The starting design is a nanobody set against the helices and an adjoining strand of a putative quinol monooxygenase from Shimia. All structures and binding effects described here are computed predictions, not experimental findings.

Target sequence: MTVTIMASFYLGSPNRTRVREGLLQLARRVLNEQNCLRFDIHTGTDDPGQFILFHRWESRRDWQLFLNSDALHAFQDLFEDGVTDLVIKELTPHFVPTAASSVHAR

Starting binder sequence: EVQLVESGGGLVQPGGSLTLSCAASGSIDDFFLLAWYRQAPGKKRELVAGIIAERFKNYMDSVKGRFTISRDNAKNSVYLQMNSLRAEDTAVYYCAASSYENGNTVYWGQGTLVTVSS

Computed backbone of the complex, before any changes:
Amino acid sequence: MTVTIMASFYLGSPNRTRVREGLLQLARRVLNEQNCLRFDIHTGTDDPGQFILFHRWESRRDWQLFLNSDALHAFQDLFEDGVTDLVIKELTPHFVPTAASSVHAR
Amino acid sequence: EVQLVESGGGLVQPGGSLTLSCAASGSIDDFFLLAWYRQAPGKKRELVAGIIAERFKNYMDSVKGRFTISRDNAKNSVYLQMNSLRAEDTAVYYCAASSYENGNTVYWGQGTLVTVSS
Repeated sequence: MTVTIMASFYLGSPNRTRVREGLLQLARRVLNEQNCLRFDIHTGTDDPGQFILFHRWESRRDWQLFLNSDALHAFQDLFEDGVTDLVIKELTPHFVPTAASSVHAR
Repeated sequence: EVQLVESGGGLVQPGGSLTLSCAASGSIDDFFLLAWYRQAPGKKRELVAGIIAERFKNYMDSVKGRFTISRDNAKNSVYLQMNSLRAEDTAVYYCAASSYENGNTVYWGQGTLVTVSS
């Protein structure tokens, strides 16, 4: 059964650009290598320090393996201890069916 | 079903140090987040420090460089080393844990009081 996670945090300047670029690199790596079905990265339109991530894994074990992975650890090396307002939630996705049901199921 | 028990709080002078401990009734490897929160009278509970999985540590800005969160898997324990304490650090400190199995459920300890005063 898939696992869908929302992570939200706030990051003060000046680490924002470094962290955003590091997250993009992390997302590319896990989507290609680690049973990651989705890894979406958002910042607030009027609050660029607000980060909101959505990621989905093929299984709960895959999520646990990600959190203990070298890929995540390499990302962690990119910034100082500066996040606040950390929230992590597990979500139940409700996908919109389409007439061609295989086209957008990710 | 998981119980968390904090200890190590007390009265300390400004500039002093304390180590808070949190003992879990089960394996801390089952948690994706282990954290310390604090709440001063009349204020919101706030995240002080956290460990995601094994290594990703986070701190609130006002404690960075002074506080260190750590874990000891063999003792099923989480620690908060607090150095260079200030009056504004006075609060009840809570241990918190979130499990891989039920990621929306947070287990809380009962809290331990830290008072920083001359």

Numbering is sequential along each chain and follows no antibody scheme. The binder's Phe32, in CDR1, rests on a hydrophobic patch formed by target Trp63, Leu67 and Ile88. From CDR2, Ile52 reaches the same area, while Phe56 meets target Gln76 and Phe79. In CDR3, Tyr100 lies along the helix bearing target Trp63, and Asn104 hydrogen-bonds to the backbone of target Glu90. Each round mutates the reference, meaning the best binder so far.

## Round 1: Ala53 and Arg55

The predicted outcome for glycine in place of both Ala53 and Arg55, in CDR2, is a wash. The binder gives up packing against target Leu67 and a hydrogen bond to target His73, but its Glu54 settles against target Asn68, perhaps in compensation. The start remains the reference.

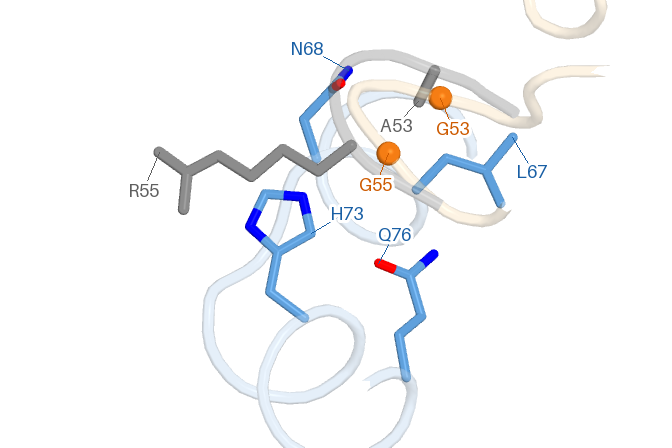
Glycine in place of Ala53 and Arg55, with old side chains gray, new ones orange, and target Leu67, Asn68, His73 and Gln76 blue. In every panel, a dashed line is a polar contact in that particular model; only those that persist from model to model count as bonds in the text.

## Round 2: Phe32 and Tyr100

The variant with arginine in place of Phe32 and tryptophan in place of Tyr100 is predicted to be strongly affinity-lowering. Both original rings contact target Trp63 and Leu67, and the variant has no reliable placement. Charge on a hydrophobic patch or excess bulk could be responsible.

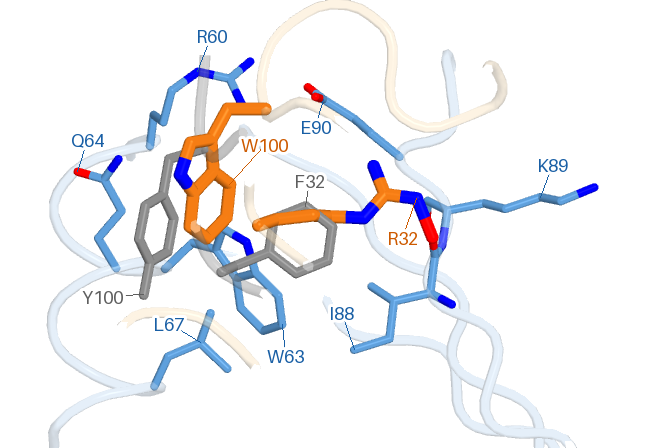
Arginine in place of Phe32 and tryptophan in place of Tyr100, with target Arg60, Trp63, Gln64, Leu67 and Ile88.

## Round 3: Leu33

With isoleucine in place of Leu33, in CDR1, the modelled complex weakens sharply and its arrangement becomes uncertain. The leucine only grazes target Leu86, so contacts do not explain the loss. Branching closer to the backbone may disturb the binder's neighbouring Phe32.

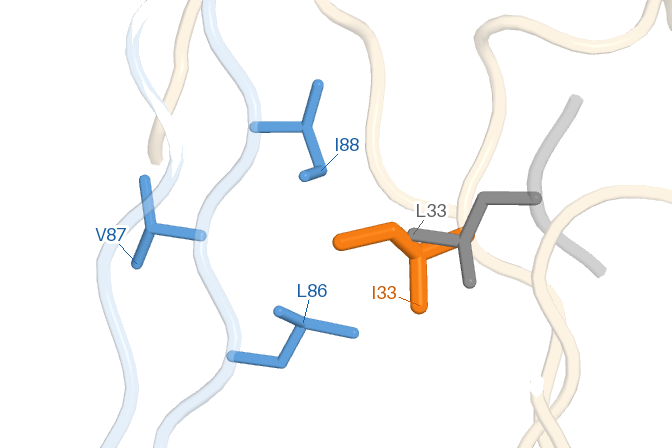
Isoleucine in place of Leu33, with target Leu86, Val87 and Ile88.

## Round 4: Phe32 and Asn104

With leucine in place of Phe32 and methionine in place of Asn104, predicted binding appears greatly diminished. No dependable pose emerges. Leucine offers the hydrophobic patch less surface, and methionine replaces a polar partner of target Glu90, but the two effects cannot be separated.

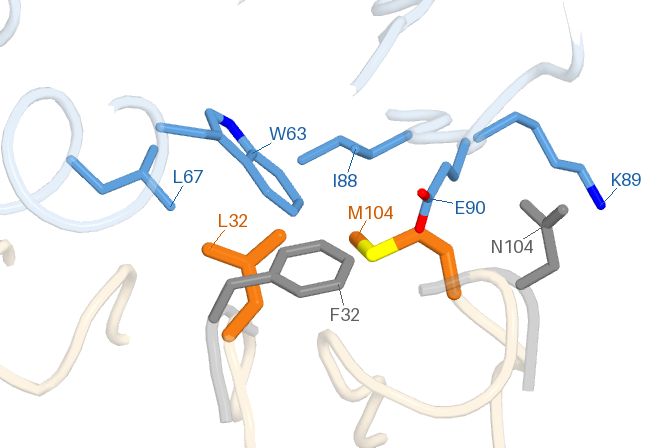
Leucine in place of Phe32 and methionine in place of Asn104, with target Trp63, Leu67, Ile88, Lys89 and Glu90.

## Round 5: Phe32

The model estimates that methionine in place of Phe32 severely reduces binding, leaving the binder's position unresolved. Methionine is hydrophobic but flexible, which suggests that target Trp63, Leu67 and Ile88 call for the flat, rigid face of a ring.

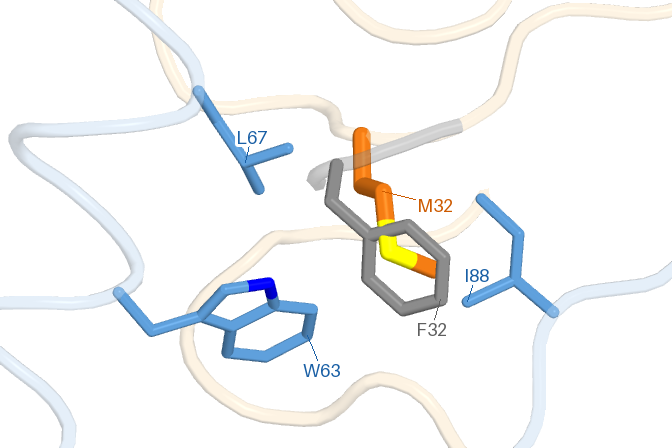
Methionine in place of Phe32, with target Trp63, Leu67 and Ile88.

## Round 6: Tyr100

The binder takes leucine in place of Tyr100, and its predicted affinity falls steeply. Tyrosine lies across target Trp63, Gln64 and Leu67, hydrogen-bonding to target Asn68 and, through its backbone, target Arg60. Leucine has neither ring nor hydroxyl, which may be why the variant finds no convincing fit.

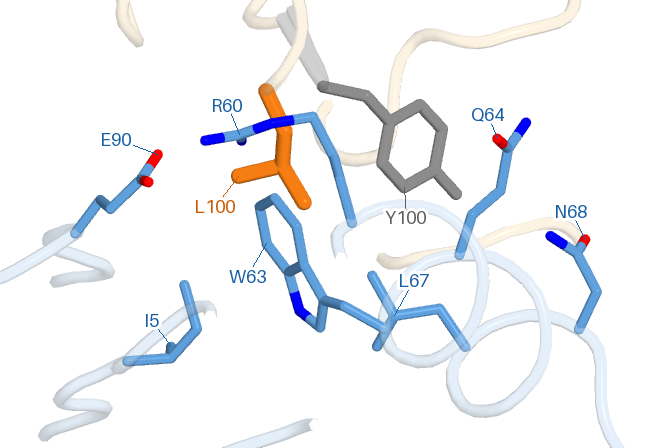
Leucine in place of Tyr100, laid onto the reference pose, with target Arg60, Trp63, Gln64, Leu67 and Asn68.

## Round 7: Ser98

Against the reference, the computed result for glutamine in place of Ser98, in CDR3, is a gain. Serine makes no lasting target contact, whereas the longer glutamine hydrogen-bonds to the backbone of target Ile88, plausibly fastening the loop to the strand. Binder Asp61 also meets target Thr84. This variant becomes the reference.

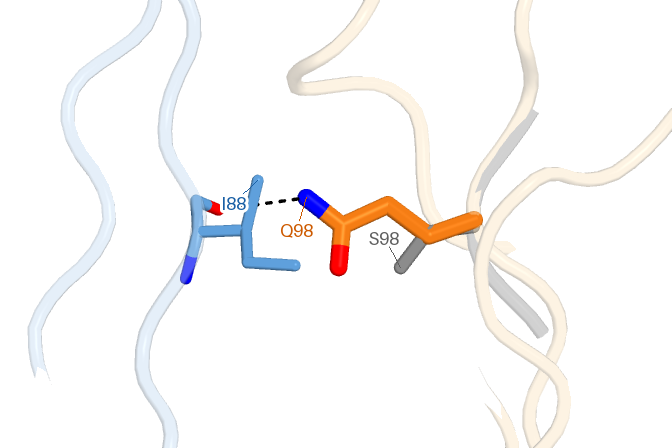
Glutamine in place of Ser98, with target Ile88.

## Round 8: Arg55 and Asn104

The variant with lysine in place of Arg55 and tyrosine in place of Asn104 is modelled as affinity-lowering. Arg55, which now forms a salt bridge with target Asp77, yields to a lysine contacting target His73 and Gln76. Tyrosine loses the hold on target Glu90, although binder Gly103 gains a backbone hydrogen bond there. Either mutation could carry the cost.

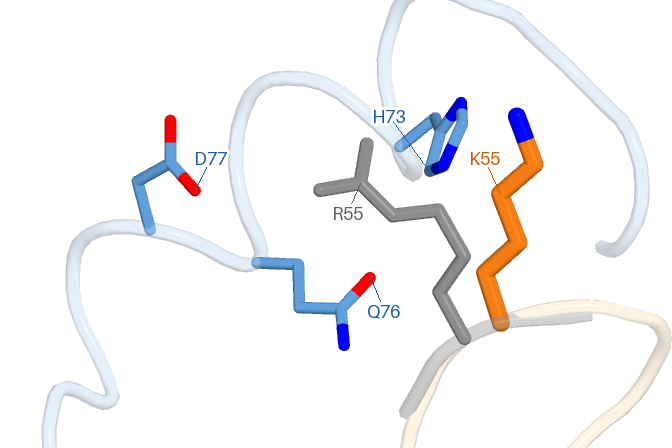
Lysine in place of Arg55, with target His73, Gln76 and Asp77.

## Round 9: Phe32

Owing to glycine in place of Phe32, the predicted complex weakens drastically and has no well-defined geometry. Removing the side chain presumably leaves a gap over target Trp63, Leu67 and Ile88.

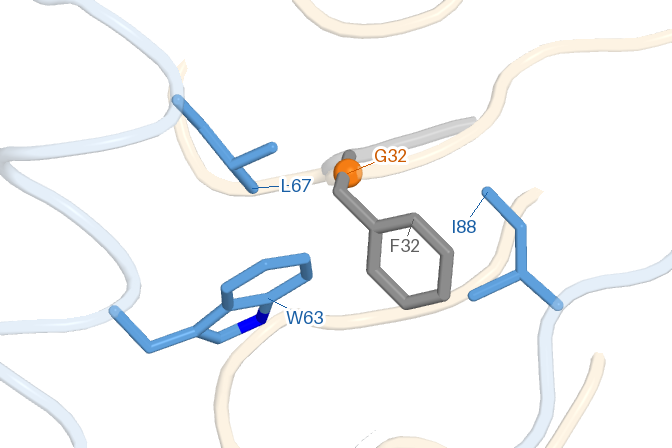
Glycine in place of Phe32, with target Trp63, Leu67 and Ile88.

## Round 10: Tyr100 and Asn104

With leucine in place of Tyr100 and histidine in place of Asn104, modelled binding appears much reduced. The original pair links CDR3 to the target's helix and strand, and the variant cannot be placed reliably. Round 6 suggests that the leucine alone could account for this.

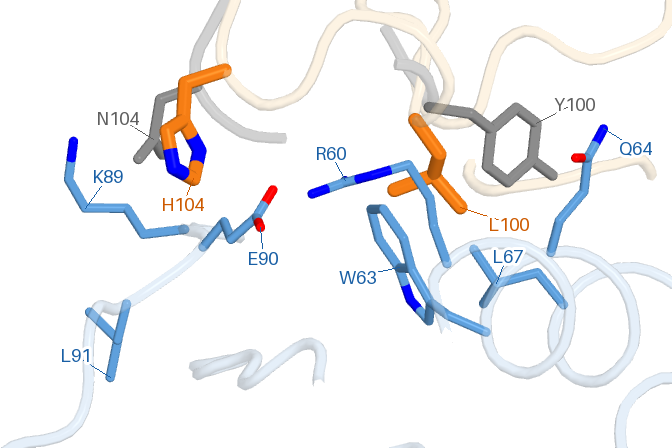
Leucine in place of Tyr100 and histidine in place of Asn104, laid onto the reference pose, with target Arg60, Trp63, Gln64, Leu67 and Glu90.

## Round 11: Leu33

By the model's estimate, valine in place of Leu33 greatly diminishes binding, and no clear pose remains. The faint contact with target Leu86 again explains little. Valine and isoleucine both branch at the beta carbon, a shape the binder's own structure may accommodate poorly here.

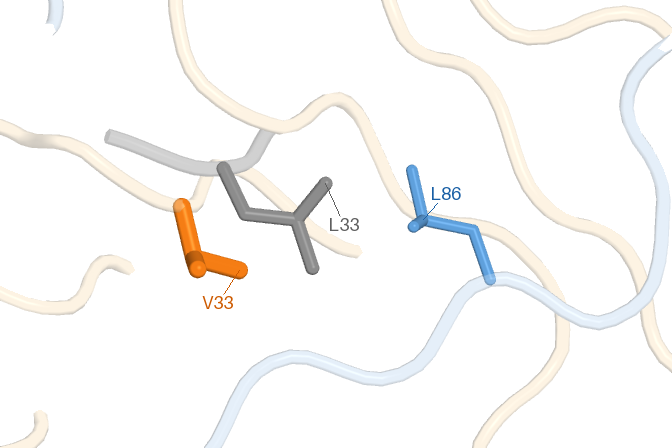
Valine in place of Leu33, with target Leu86.

## Round 12: Arg55

The binder receives glycine in place of Arg55, and its predicted affinity holds steady. The salt bridge to target Asp77 disappears, leaving a glancing contact with target Gln76. Such ion pairs often contribute little when water competes for them, as may happen here. The reference is unchanged.

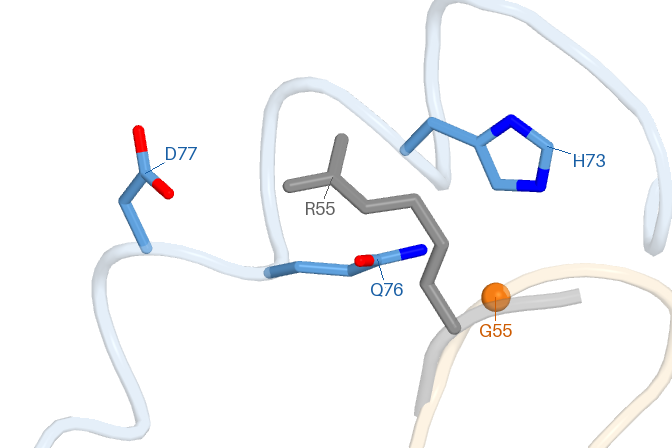
Glycine in place of Arg55, with target His73, Gln76 and Asp77.

## Round 13: Gln98

The predicted outcome for leucine in place of Gln98 is a large loss, with no trustworthy pose. Leucine is similar in size, but its side chain cannot hydrogen-bond to the backbone of target Ile88. This points to the amide as the useful part of glutamine.

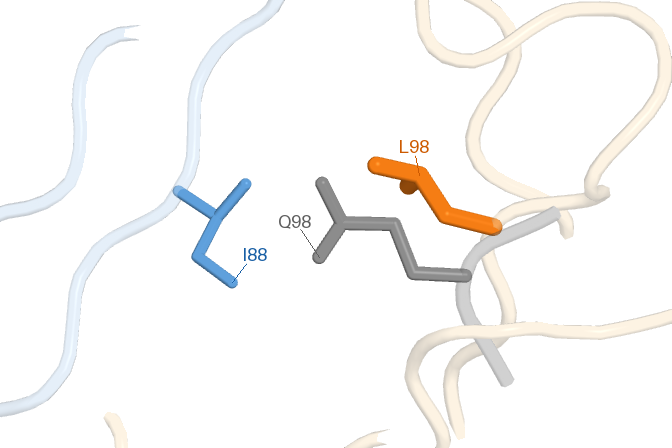
Leucine in place of Gln98, with target Ile88.

## Round 14: Gly103

Proline in place of Gly103, in CDR3, is computed to be strongly affinity-enhancing. Glycine's backbone hydrogen bond to target Glu90 gives way to a ring nestled against target Trp63 and Glu90. Proline probably both buries more surface and stiffens the loop. CDR2 also gains hydrogen bonds to target Asn68, while binder Ile52 loses contact with target Leu86 and Ile88. The variant becomes the reference.

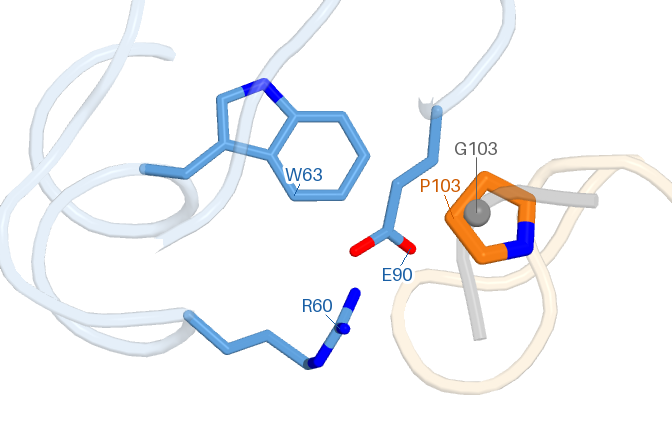
Proline in place of Gly103, with target Arg60, Trp63 and Glu90.

## Round 15: Ala53 and Val106

With glycine in place of Ala53 and glutamate in place of Val106, the modelled complex strengthens. Glycine only brushes target Leu67 and Asn68, where alanine sits snugly, and binder position 106, in CDR3, has no steady target contact before or after. The contacts do not explain the gain, and neither mutation can be credited alone. Both pass into the reference.

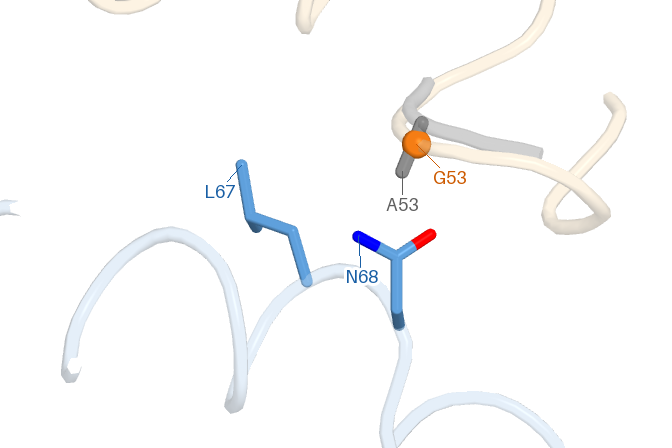
Glycine in place of Ala53, with target Leu67 and Asn68.

## Round 16: Asp29 and Glu101

With glutamate in place of Asp29, in CDR1, and asparagine in place of Glu101, in CDR3, predicted binding appears unaffected. Old and new residues alike merely skim target Gln64 and Arg60, respectively, suggesting peripheral roles. Neither mutation is kept.

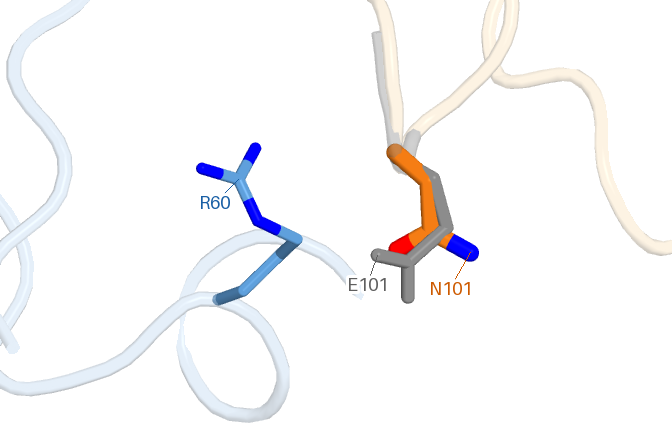
Asparagine in place of Glu101, with target Arg60.

## What the predictions favor

The best design is that of round 15, predicted to bind far better than the start. It carries glycine in place of Ala53, glutamine in place of Ser98, proline in place of Gly103 and glutamate in place of Val106.

Final binder sequence: EVQLVESGGGLVQPGGSLTLSCAASGSIDDFFLLAWYRQAPGKKRELVAGIIGERFKNYMDSVKGRFTISRDNAKNSVYLQMNSLRAEDTAVYYCAAQSYENPNTEYWGQGTLVTVSS

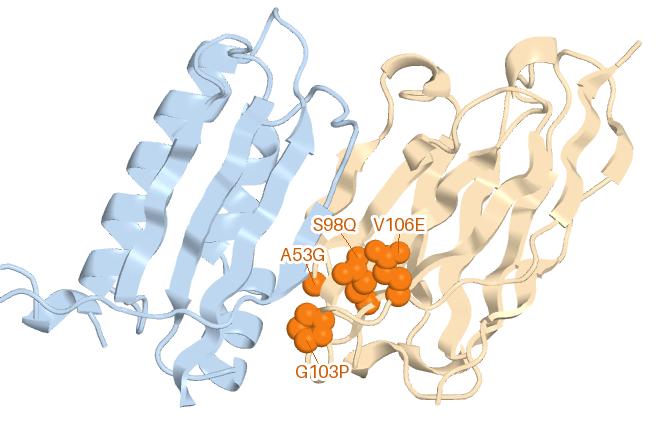
The final complex, with the target pale blue, the binder pale orange and side chains that differ from the start as orange spheres.

The predictions favor a binder that gathers rings around target Trp63: phenylalanine at position 32, tyrosine at 100 and proline at 103. Beside them, they favor polar partners for the target's strand backbone, with binder Gln98 bonding to target Ile88 and binder Asn104 to target Glu90, although Asn104 is never mutated alone. Binder Phe56 and Asn58 extend the interface around target Phe79, but their preferences are untested.

The changes to avoid, on this evidence, are non-aromatic residues at binder positions 32 and 100, beta-branched replacements for Leu33, and a nonpolar side chain at 98. Binder positions 29, 53, 55 and 101 appear more tolerant, and even the salt bridge from Arg55 to target Asp77 seems dispensable. Predicted affinity for this surface rests chiefly on closely fitted rings and hydrogen bonds to the target's backbone.